Target, a glutaredoxin from Natranaeroarchaeum: MSDPSITVYRLQACPFCERVIRTLDDLDLDYRSRFVEPMHSDRNVVKRVSGKRSVPALVDERTGVTMSESANIVEYLEGMYGGDT

Starting binder, a nanobody: QVQLVESGGGLVQAGGSLRLSCAASRRLAKGTTVAWFRQAPGKEREFVAKIEIYDGETTYGDSVKGRFTISRDNAEYLVYLQMDSLKPEDTAVYYCAANRRYRDGERAEDYDYWGQGTQVTVSS

Co-folded model of the target and the binder:
Amino acid sequence: MSDPSITVYRLQACPFCERVIRTLDDLDLDYRSRFVEPMHSDRNVVKRVSGKRSVPALVDERTGVTMSESANIVEYLEGMYGGDT
Amino acid sequence: QVQLVESGGGLVQAGGSLRLSCAASRRLAKGTTVAWFRQAPGKEREFVAKIEIYDGETTYGDSVKGRFTISRDNAEYLVYLQMDSLKPEDTAVYYCAANRRYRDGERAEDYDYWGQGTQVTVSS
Repeated sequence: MSDPSITVYRLQACPFCERVIRTLDDLDLDYRSRFVEPMHSDRNVVKRVSGKRSVPALVDERTGVTMSESANIVEYLEGMYGGDT
Repeated sequence: QVQLVESGGGLVQAGGSLRLSCAASRRLAKGTTVAWFRQAPGKEREFVAKIEIYDGETTYGDSVKGRFTISRDNAEYLVYLQMDSLKPEDTAVYYCAANRRYRDGERAEDYDYWGQGTQVTVSS
């Protein structure tokens, strides 16, 4: 059973998160969503992974990149994967 | 979202040859694998062969090694399965499948996009 190399920590109905998901879908990349707790103070998993409780956060195990902020994530995805579509 | 369409199936005598084609609706990007699966009546889908679109690397199921060849024509968005030395036990519906980028595998569950299949019948 293969696991996706890209994980997105996100909330439902979060426009910044949806921008990242749309970019992943446009690039046809395999990914997994991990939904965080609605209460910011309860988001211990994403804090442990990215150093922040904010979403979206992305982990790309193929490249070793972990990052936050939707604009940064979109730029990363387009730069890393956009040239080969 | 890619659409896949198989063609080239038909009836052939044992020992004969047949070439299947799989047409993609758009260029397949780096990191994509295309595979052929087959399903005989009463059996689960069986992995036949796969090809990585960018580097051309191929893998074959044990039952078809030495008899089948998978290849690609990236300029025309085509993947082929050349089937030689056909046997009655090769009779099945053959499916073309593709994954999302950077997923690998030889199981049907590893593939997100599927054609509708083409029938191959090998008579004795």

The site combines the target's helical Leu27, Tyr81 and Asp84 with loop residues Met1, Ser2, Asp28, Leu29, Asp30, Arg62 and Thr85. It is an acidic patch with some hydrophobic surface, which the nanobody meets with its arginine-rich CDR3 loop and part of CDR1. Numbering runs sequentially along each chain, without an antibody scheme.

Every structure and outcome here is computed, and nothing has been measured. Each mutant is built on the best design so far, called the template, and compared with it.

For p.Thr33Tyr + p.Asp104Ser + p.Tyr113His, predicted affinity rises. Binder position 33 has no steady target contact either way, Ser104 keeps the backbone hydrogen bond to target Ser2, and His113 loses the tyrosine's hold on target Asp28. Elsewhere, binder Arg27 gains a hydrogen bond to the target's Thr85 backbone, and Arg100 settles against Asp28. Shedding a negative charge near an acidic surface may help, though no single replacement can take the credit. This mutant becomes the template.

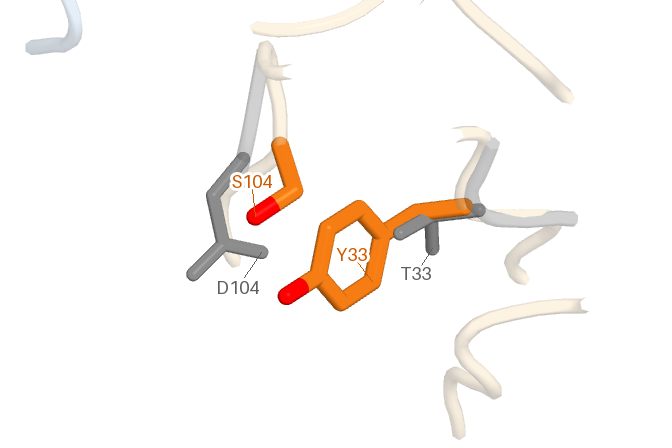
The p.Asp104Ser and p.Thr33Tyr replacements, with old side chains gray and new ones orange; target residues, blue in these close-ups, are too distant to appear. Only one of the repeated predictions is pictured each time, with dashes for its possible hydrogen bonds; the discussion ignores those that don't recur across predictions.

The interface after p.Arg26Asn + p.Arg27Tyr + p.Tyr102Phe is predicted to be far less stable. In the template, Arg26 forms a salt bridge with target Asp28, Arg27 bonds to the Thr85 backbone, and Tyr102 rests against Leu29, Arg62 and Tyr81. The mutant cannot be placed reliably, and the lost charges and lost hydroxyl are all suspects.

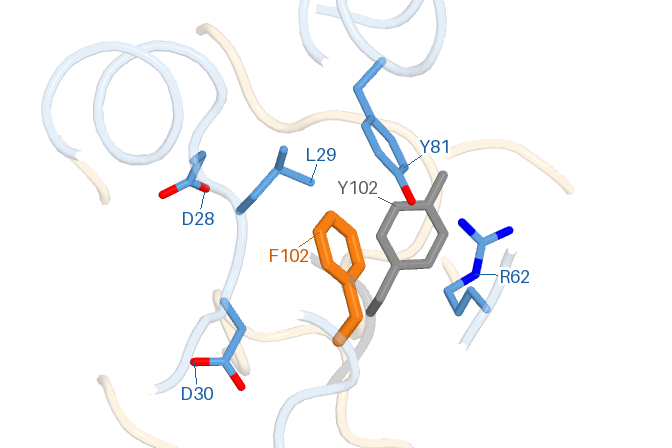
The p.Tyr102Phe replacement, overlaid on the template's pose, near target Leu29, Arg62 and Tyr81.

On this target, p.Arg101Lys is a probable major impairment. Arg101 hydrogen-bonds to the backbones of target Leu27 and Tyr81, pairs its own backbone with Asp28, and lies against Asp28 and Leu29. Lysine keeps the charge but yields no dependable pose, suggesting that arginine's broad guanidinium group is needed to bridge those backbone oxygens.

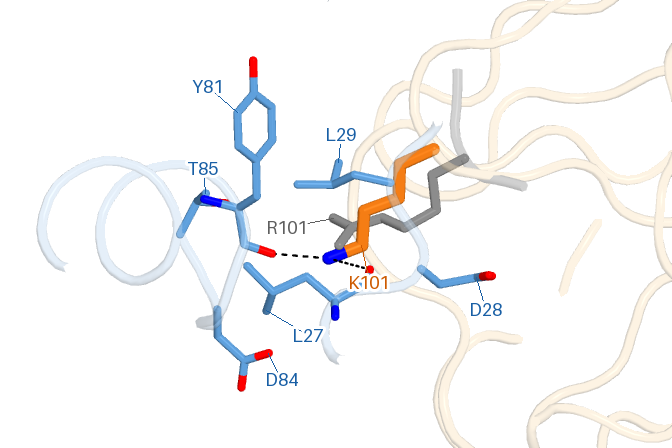
The p.Arg101Lys replacement with target Leu27, Asp28, Leu29 and Tyr81.

The combination p.Arg100Pro + p.Tyr102Arg + p.Arg107Ser is likely very detrimental to binding. It removes Arg100's salt bridges to target Asp25 and Asp28, Tyr102's aromatic packing, and Arg107's contact with target Met1. Proline may also distort the loop, but with no clear binding mode left, the causes cannot be separated.

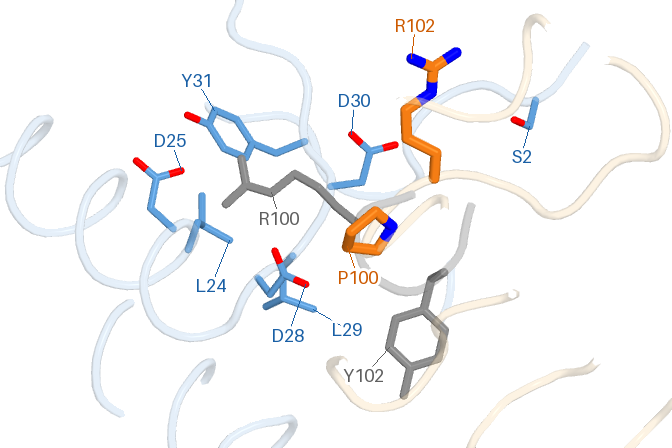
The p.Arg100Pro and p.Tyr102Arg replacements, overlaid on the template's pose, near target Asp25, Asp28, Leu29 and Asp30.

The p.Lys30His mutant is likely to bind far less avidly than the template. Binder Lys30 sits against target Asp84, and their backbones share a hydrogen bond. Histidine could in principle keep that bond, yet its complex is uncertain. The ring may fit poorly, though the contacts do not explain so large a drop.

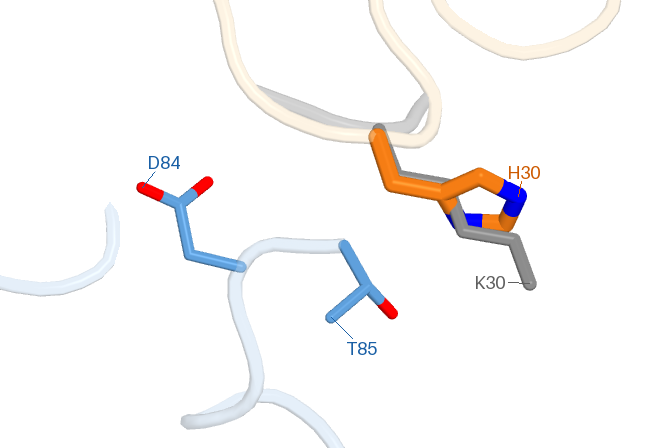
The p.Lys30His replacement with target Asp84 and Thr85.

If p.Arg103Phe is introduced, binding is expected to weaken sharply. Arg103 lies against target Asp30, with which it formed a salt bridge in the starting design. A nonpolar ring offers little to a carboxylate, which may be why no convincing pose emerges.

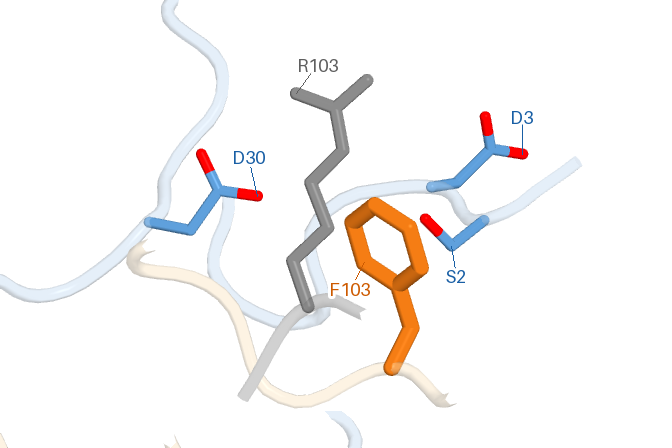
The p.Arg103Phe replacement, overlaid on the template's pose, near target Ser2, Asp3 and Asp30.

For p.Ala29Pro + p.Ser104Asp + p.His113Tyr, predicted affinity falls. Pro29 only grazes target Thr85, where alanine made firmer contact. The other replacements restore starting residues: Asp104 keeps the backbone bond to target Ser2, and Tyr113 regains its hydrogen bond and packing with Asp28. Recovering a contact does not guarantee a better design, and either the proline or the returning negative charge could outweigh it.

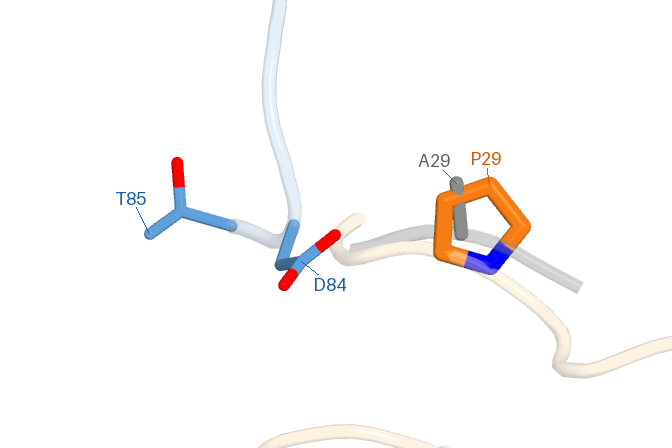
The p.Ala29Pro replacement with target Asp84 and Thr85.

The interface after p.Tyr102Ser is plausibly much less stable. Serine retains a hydroxyl but cannot span the surface that tyrosine covers on target Leu29, Arg62 and Tyr81. The model loses its defined pose, which points to the large ring as an anchor.

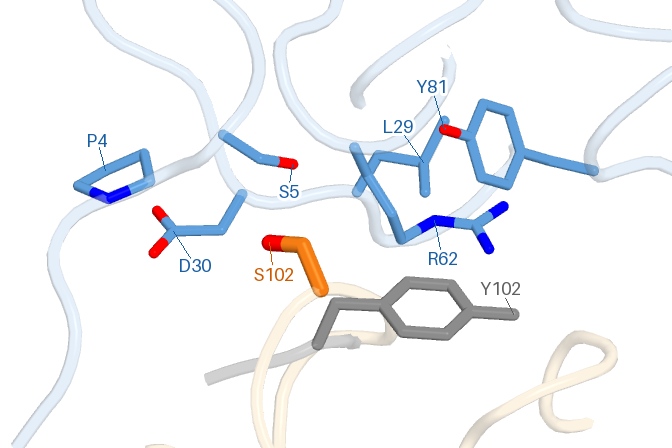
The p.Tyr102Ser replacement with target Leu29, Arg62 and Tyr81.

Next, p.Arg103Gln is a probable severe impairment. Glutamine is polar and could hydrogen-bond to target Asp30, but it gives no more reliable a complex than phenylalanine. Polarity alone seems insufficient, so arginine's charge or reach probably matters.

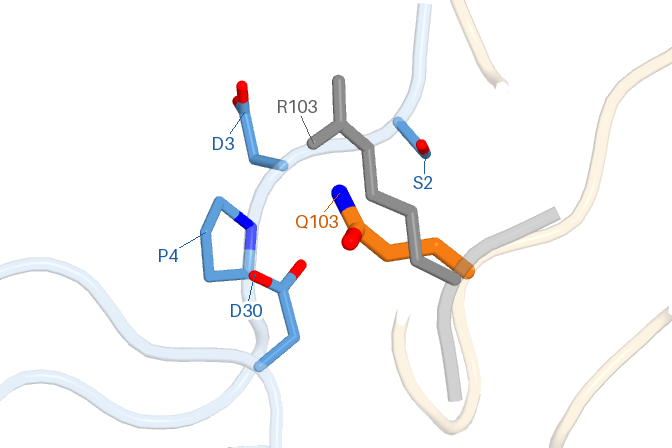
The p.Arg103Gln replacement, overlaid on the template's pose, near target Ser2, Asp3 and Asp30.

Together, p.Arg100His + p.Tyr102Arg + p.Ser104Leu are likely to harm binding greatly. Short, mostly neutral histidine is a poor substitute for Arg100 among the target's aspartates. Arginine at 102 would bring positive charge near target Arg62, while leucine adds bulk near Ser2. Any of these could account for the uncertain placement.

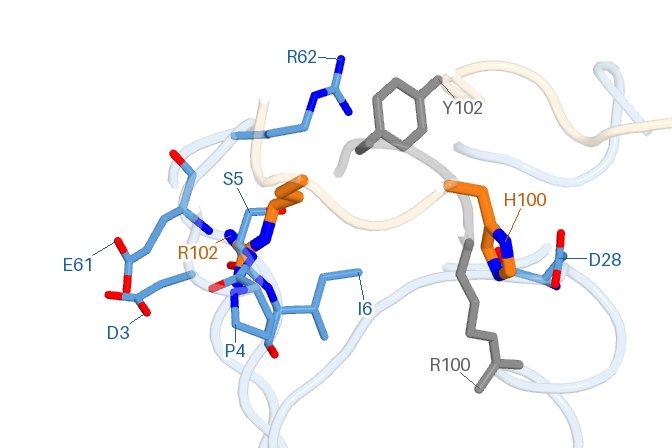
The p.Arg100His and p.Tyr102Arg replacements, overlaid on the template's pose, near target Asp28, Glu61 and Arg62.

The p.Arg100Ile mutant is likely to bind much less avidly than the template. Arg100 stretches along target Asp25, Asp28, Leu29 and Asp30, pairing its charge with Asp25 and Asp28. Changing it alone is enough to unsettle the pose, presumably because a branched hydrocarbon cannot complement this acidic stretch.

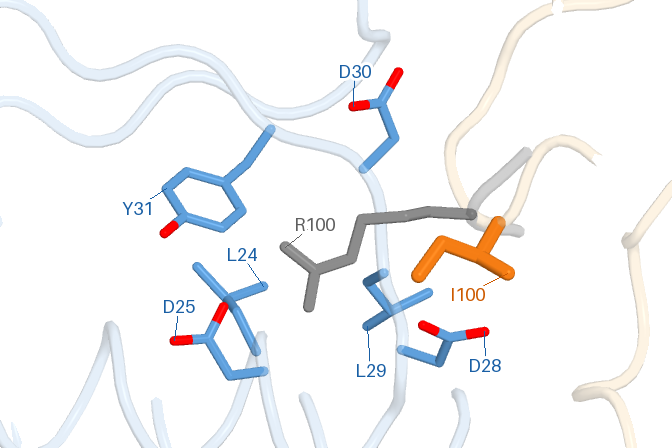
The p.Arg100Ile replacement, overlaid on the template's pose, near target Asp25, Asp28, Leu29 and Asp30.

With p.Arg101Gln + p.Tyr102Met + p.Asp110Ser, binding is expected to weaken greatly, and no trustworthy pose remains. Binder Asp110 only brushes target Met1 and Ser2. Suspicion therefore falls mainly on losing Arg101's hydrogen bonds and trading Tyr102's ring for a flexible chain.

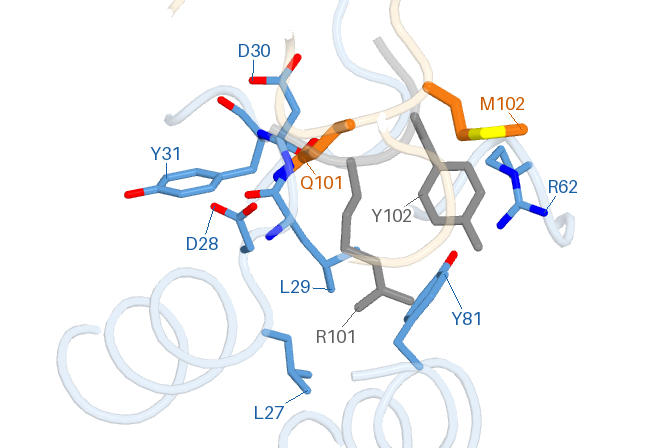
The p.Arg101Gln and p.Tyr102Met replacements, overlaid on the template's pose, near target Leu27, Leu29, Arg62 and Tyr81.

For p.Asp112Ala, predicted affinity rises. Neither residue makes steady contact with the target, but neighboring His113 gains a hydrogen bond to target Asp28, while binder Arg27 loses its bond to Thr85. The benefit seems indirect, perhaps from less repulsion with the acidic site or a small shift in CDR3. This mutant becomes the template.

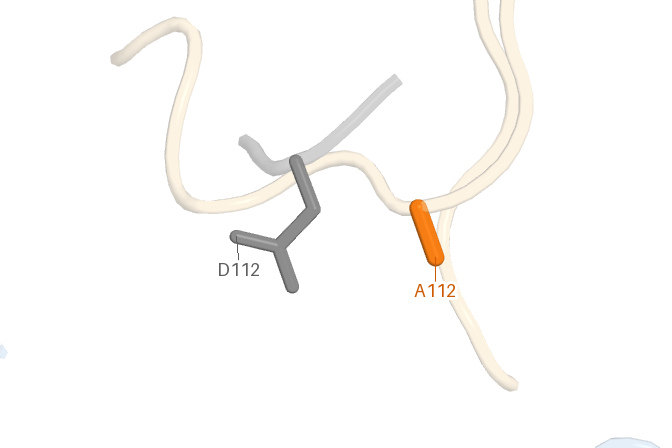
The p.Asp112Ala replacement, with no target residue close enough to draw.

The interface after p.Lys30Pro is plausibly as stable as before. Proline rests against target Asp84 just as lysine does, so positive charge appears dispensable here. The earlier histidine result may instead reflect shape, although it came from a different template. The proline is not carried forward.

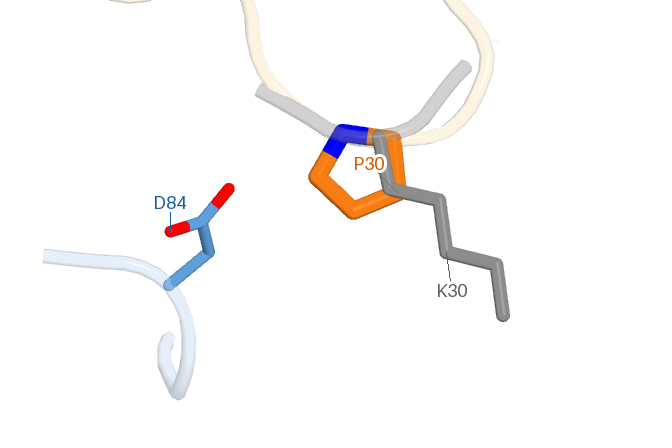
The p.Lys30Pro replacement with target Asp84.

On this template, p.Arg26Asn + p.Arg100Trp + p.Tyr102Ile is a probable large impairment. Binder Arg26 now hardly reaches target Asp28, whereas Arg100 still lies along Asp28, Leu29 and Asp30, and Tyr102 keeps its packing. The mutant's placement is unreliable, more plausibly because of the CDR3 replacements.

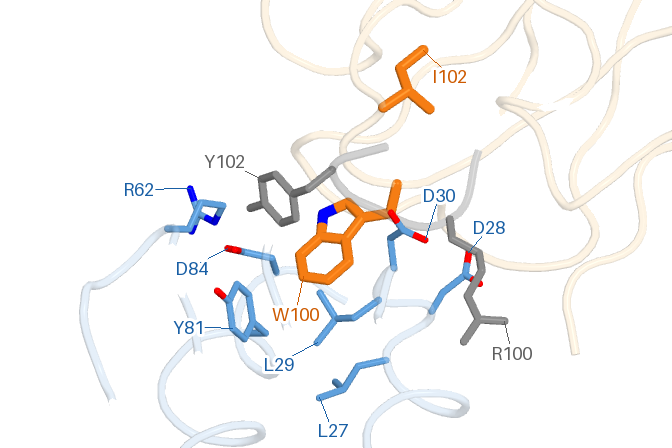
The p.Arg100Trp and p.Tyr102Ile replacements, overlaid on the template's pose, near target Asp28, Leu29, Asp30 and Tyr81.

Alone, p.Arg100Val is likely highly detrimental to binding. Like isoleucine, valine is branched and uncharged, and it leaves the pose unresolved. Arg100 shows no steady salt bridge in this template, so its long contact with target Asp28, Leu29 and Asp30 may matter alongside its charge.

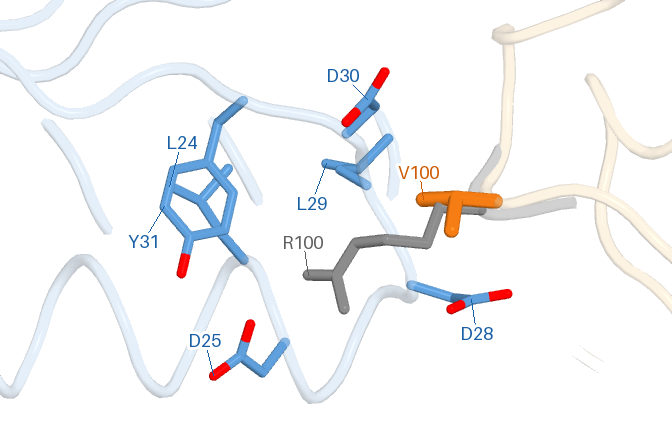
The p.Arg100Val replacement with target Asp28, Leu29 and Asp30.

The p.Ala29Asn + p.Arg101Ile + p.Tyr102Asp mutant is likely to bind far less avidly, with no credible pose. In this template, binder Ala29 touches target Asp84, and Arg101 adds a salt bridge to Asp84 and a backbone bond to Asp30. Isoleucine cannot make arginine's side-chain bonds, and Asp102 brings negative charge to an already acidic site.

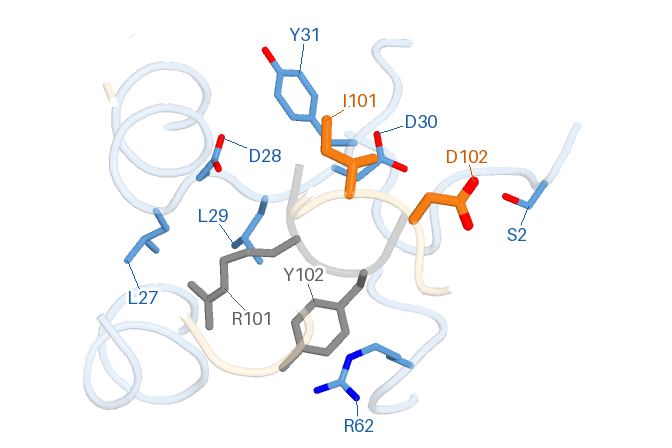
The p.Arg101Ile and p.Tyr102Asp replacements, overlaid on the template's pose, near target Asp28, Leu29, Asp30 and Arg62.

If p.Ala29Val + p.Arg100Asn + p.Arg101His is introduced, binding is predicted to weaken drastically. Valine adds bulk beside target Asp84, while both arginines give way to shorter, largely neutral side chains. The complex becomes uncertain, consistent with the single replacements at 100 and 101.

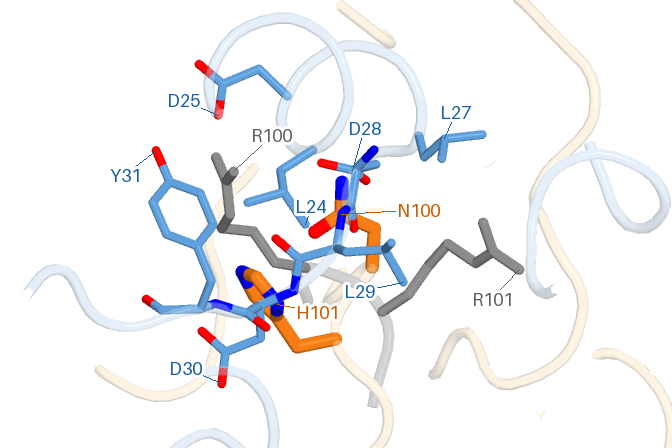
The p.Arg101His and p.Arg100Asn replacements, overlaid on the template's pose, near target Leu27, Asp28, Leu29 and Asp30.

The best design overall carries p.Thr33Tyr + p.Asp104Ser + p.Asp112Ala + p.Tyr113His. It is predicted to bind far better than the starting nanobody, with moderate confidence in the modelled interface.

Final sequence: QVQLVESGGGLVQAGGSLRLSCAASRRLAKGTYVAWFRQAPGKEREFVAKIEIYDGETTYGDSVKGRFTISRDNAEYLVYLQMDSLKPEDTAVYYCAANRRYRSGERAEDYAHWGQGTQVTVSS

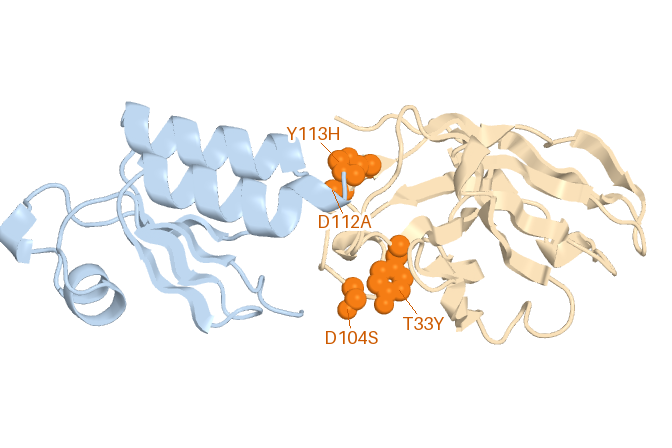
The whole final complex, with the target pale blue, the binder pale orange and side chains that differ from the start as orange spheres.

Against this target, the predictions favor keeping the CDR3 run from 100 to 103 intact. Arg100 supplies a long, positive side chain along target Asp28, Leu29 and Asp30. Arg101 reaches the Leu27 and Tyr81 backbones and pairs with Asp84, a role even lysine does not fill. Tyr102 provides a large aromatic surface against Leu29, Arg62 and Tyr81, and Arg103 offers a positive partner to Asp30.

Around that core, binder His113 hydrogen-bonds to target Asp28, while binder Ala29 and either lysine or proline at 30 sit against Asp84. The predictions disfavor histidine at 30, shortening or neutralizing the core arginines, and shrinking Tyr102. They favor tuning the periphery, where both improvements include removing a CDR3 aspartate, though only p.Asp112Ala shows that benefit on its own.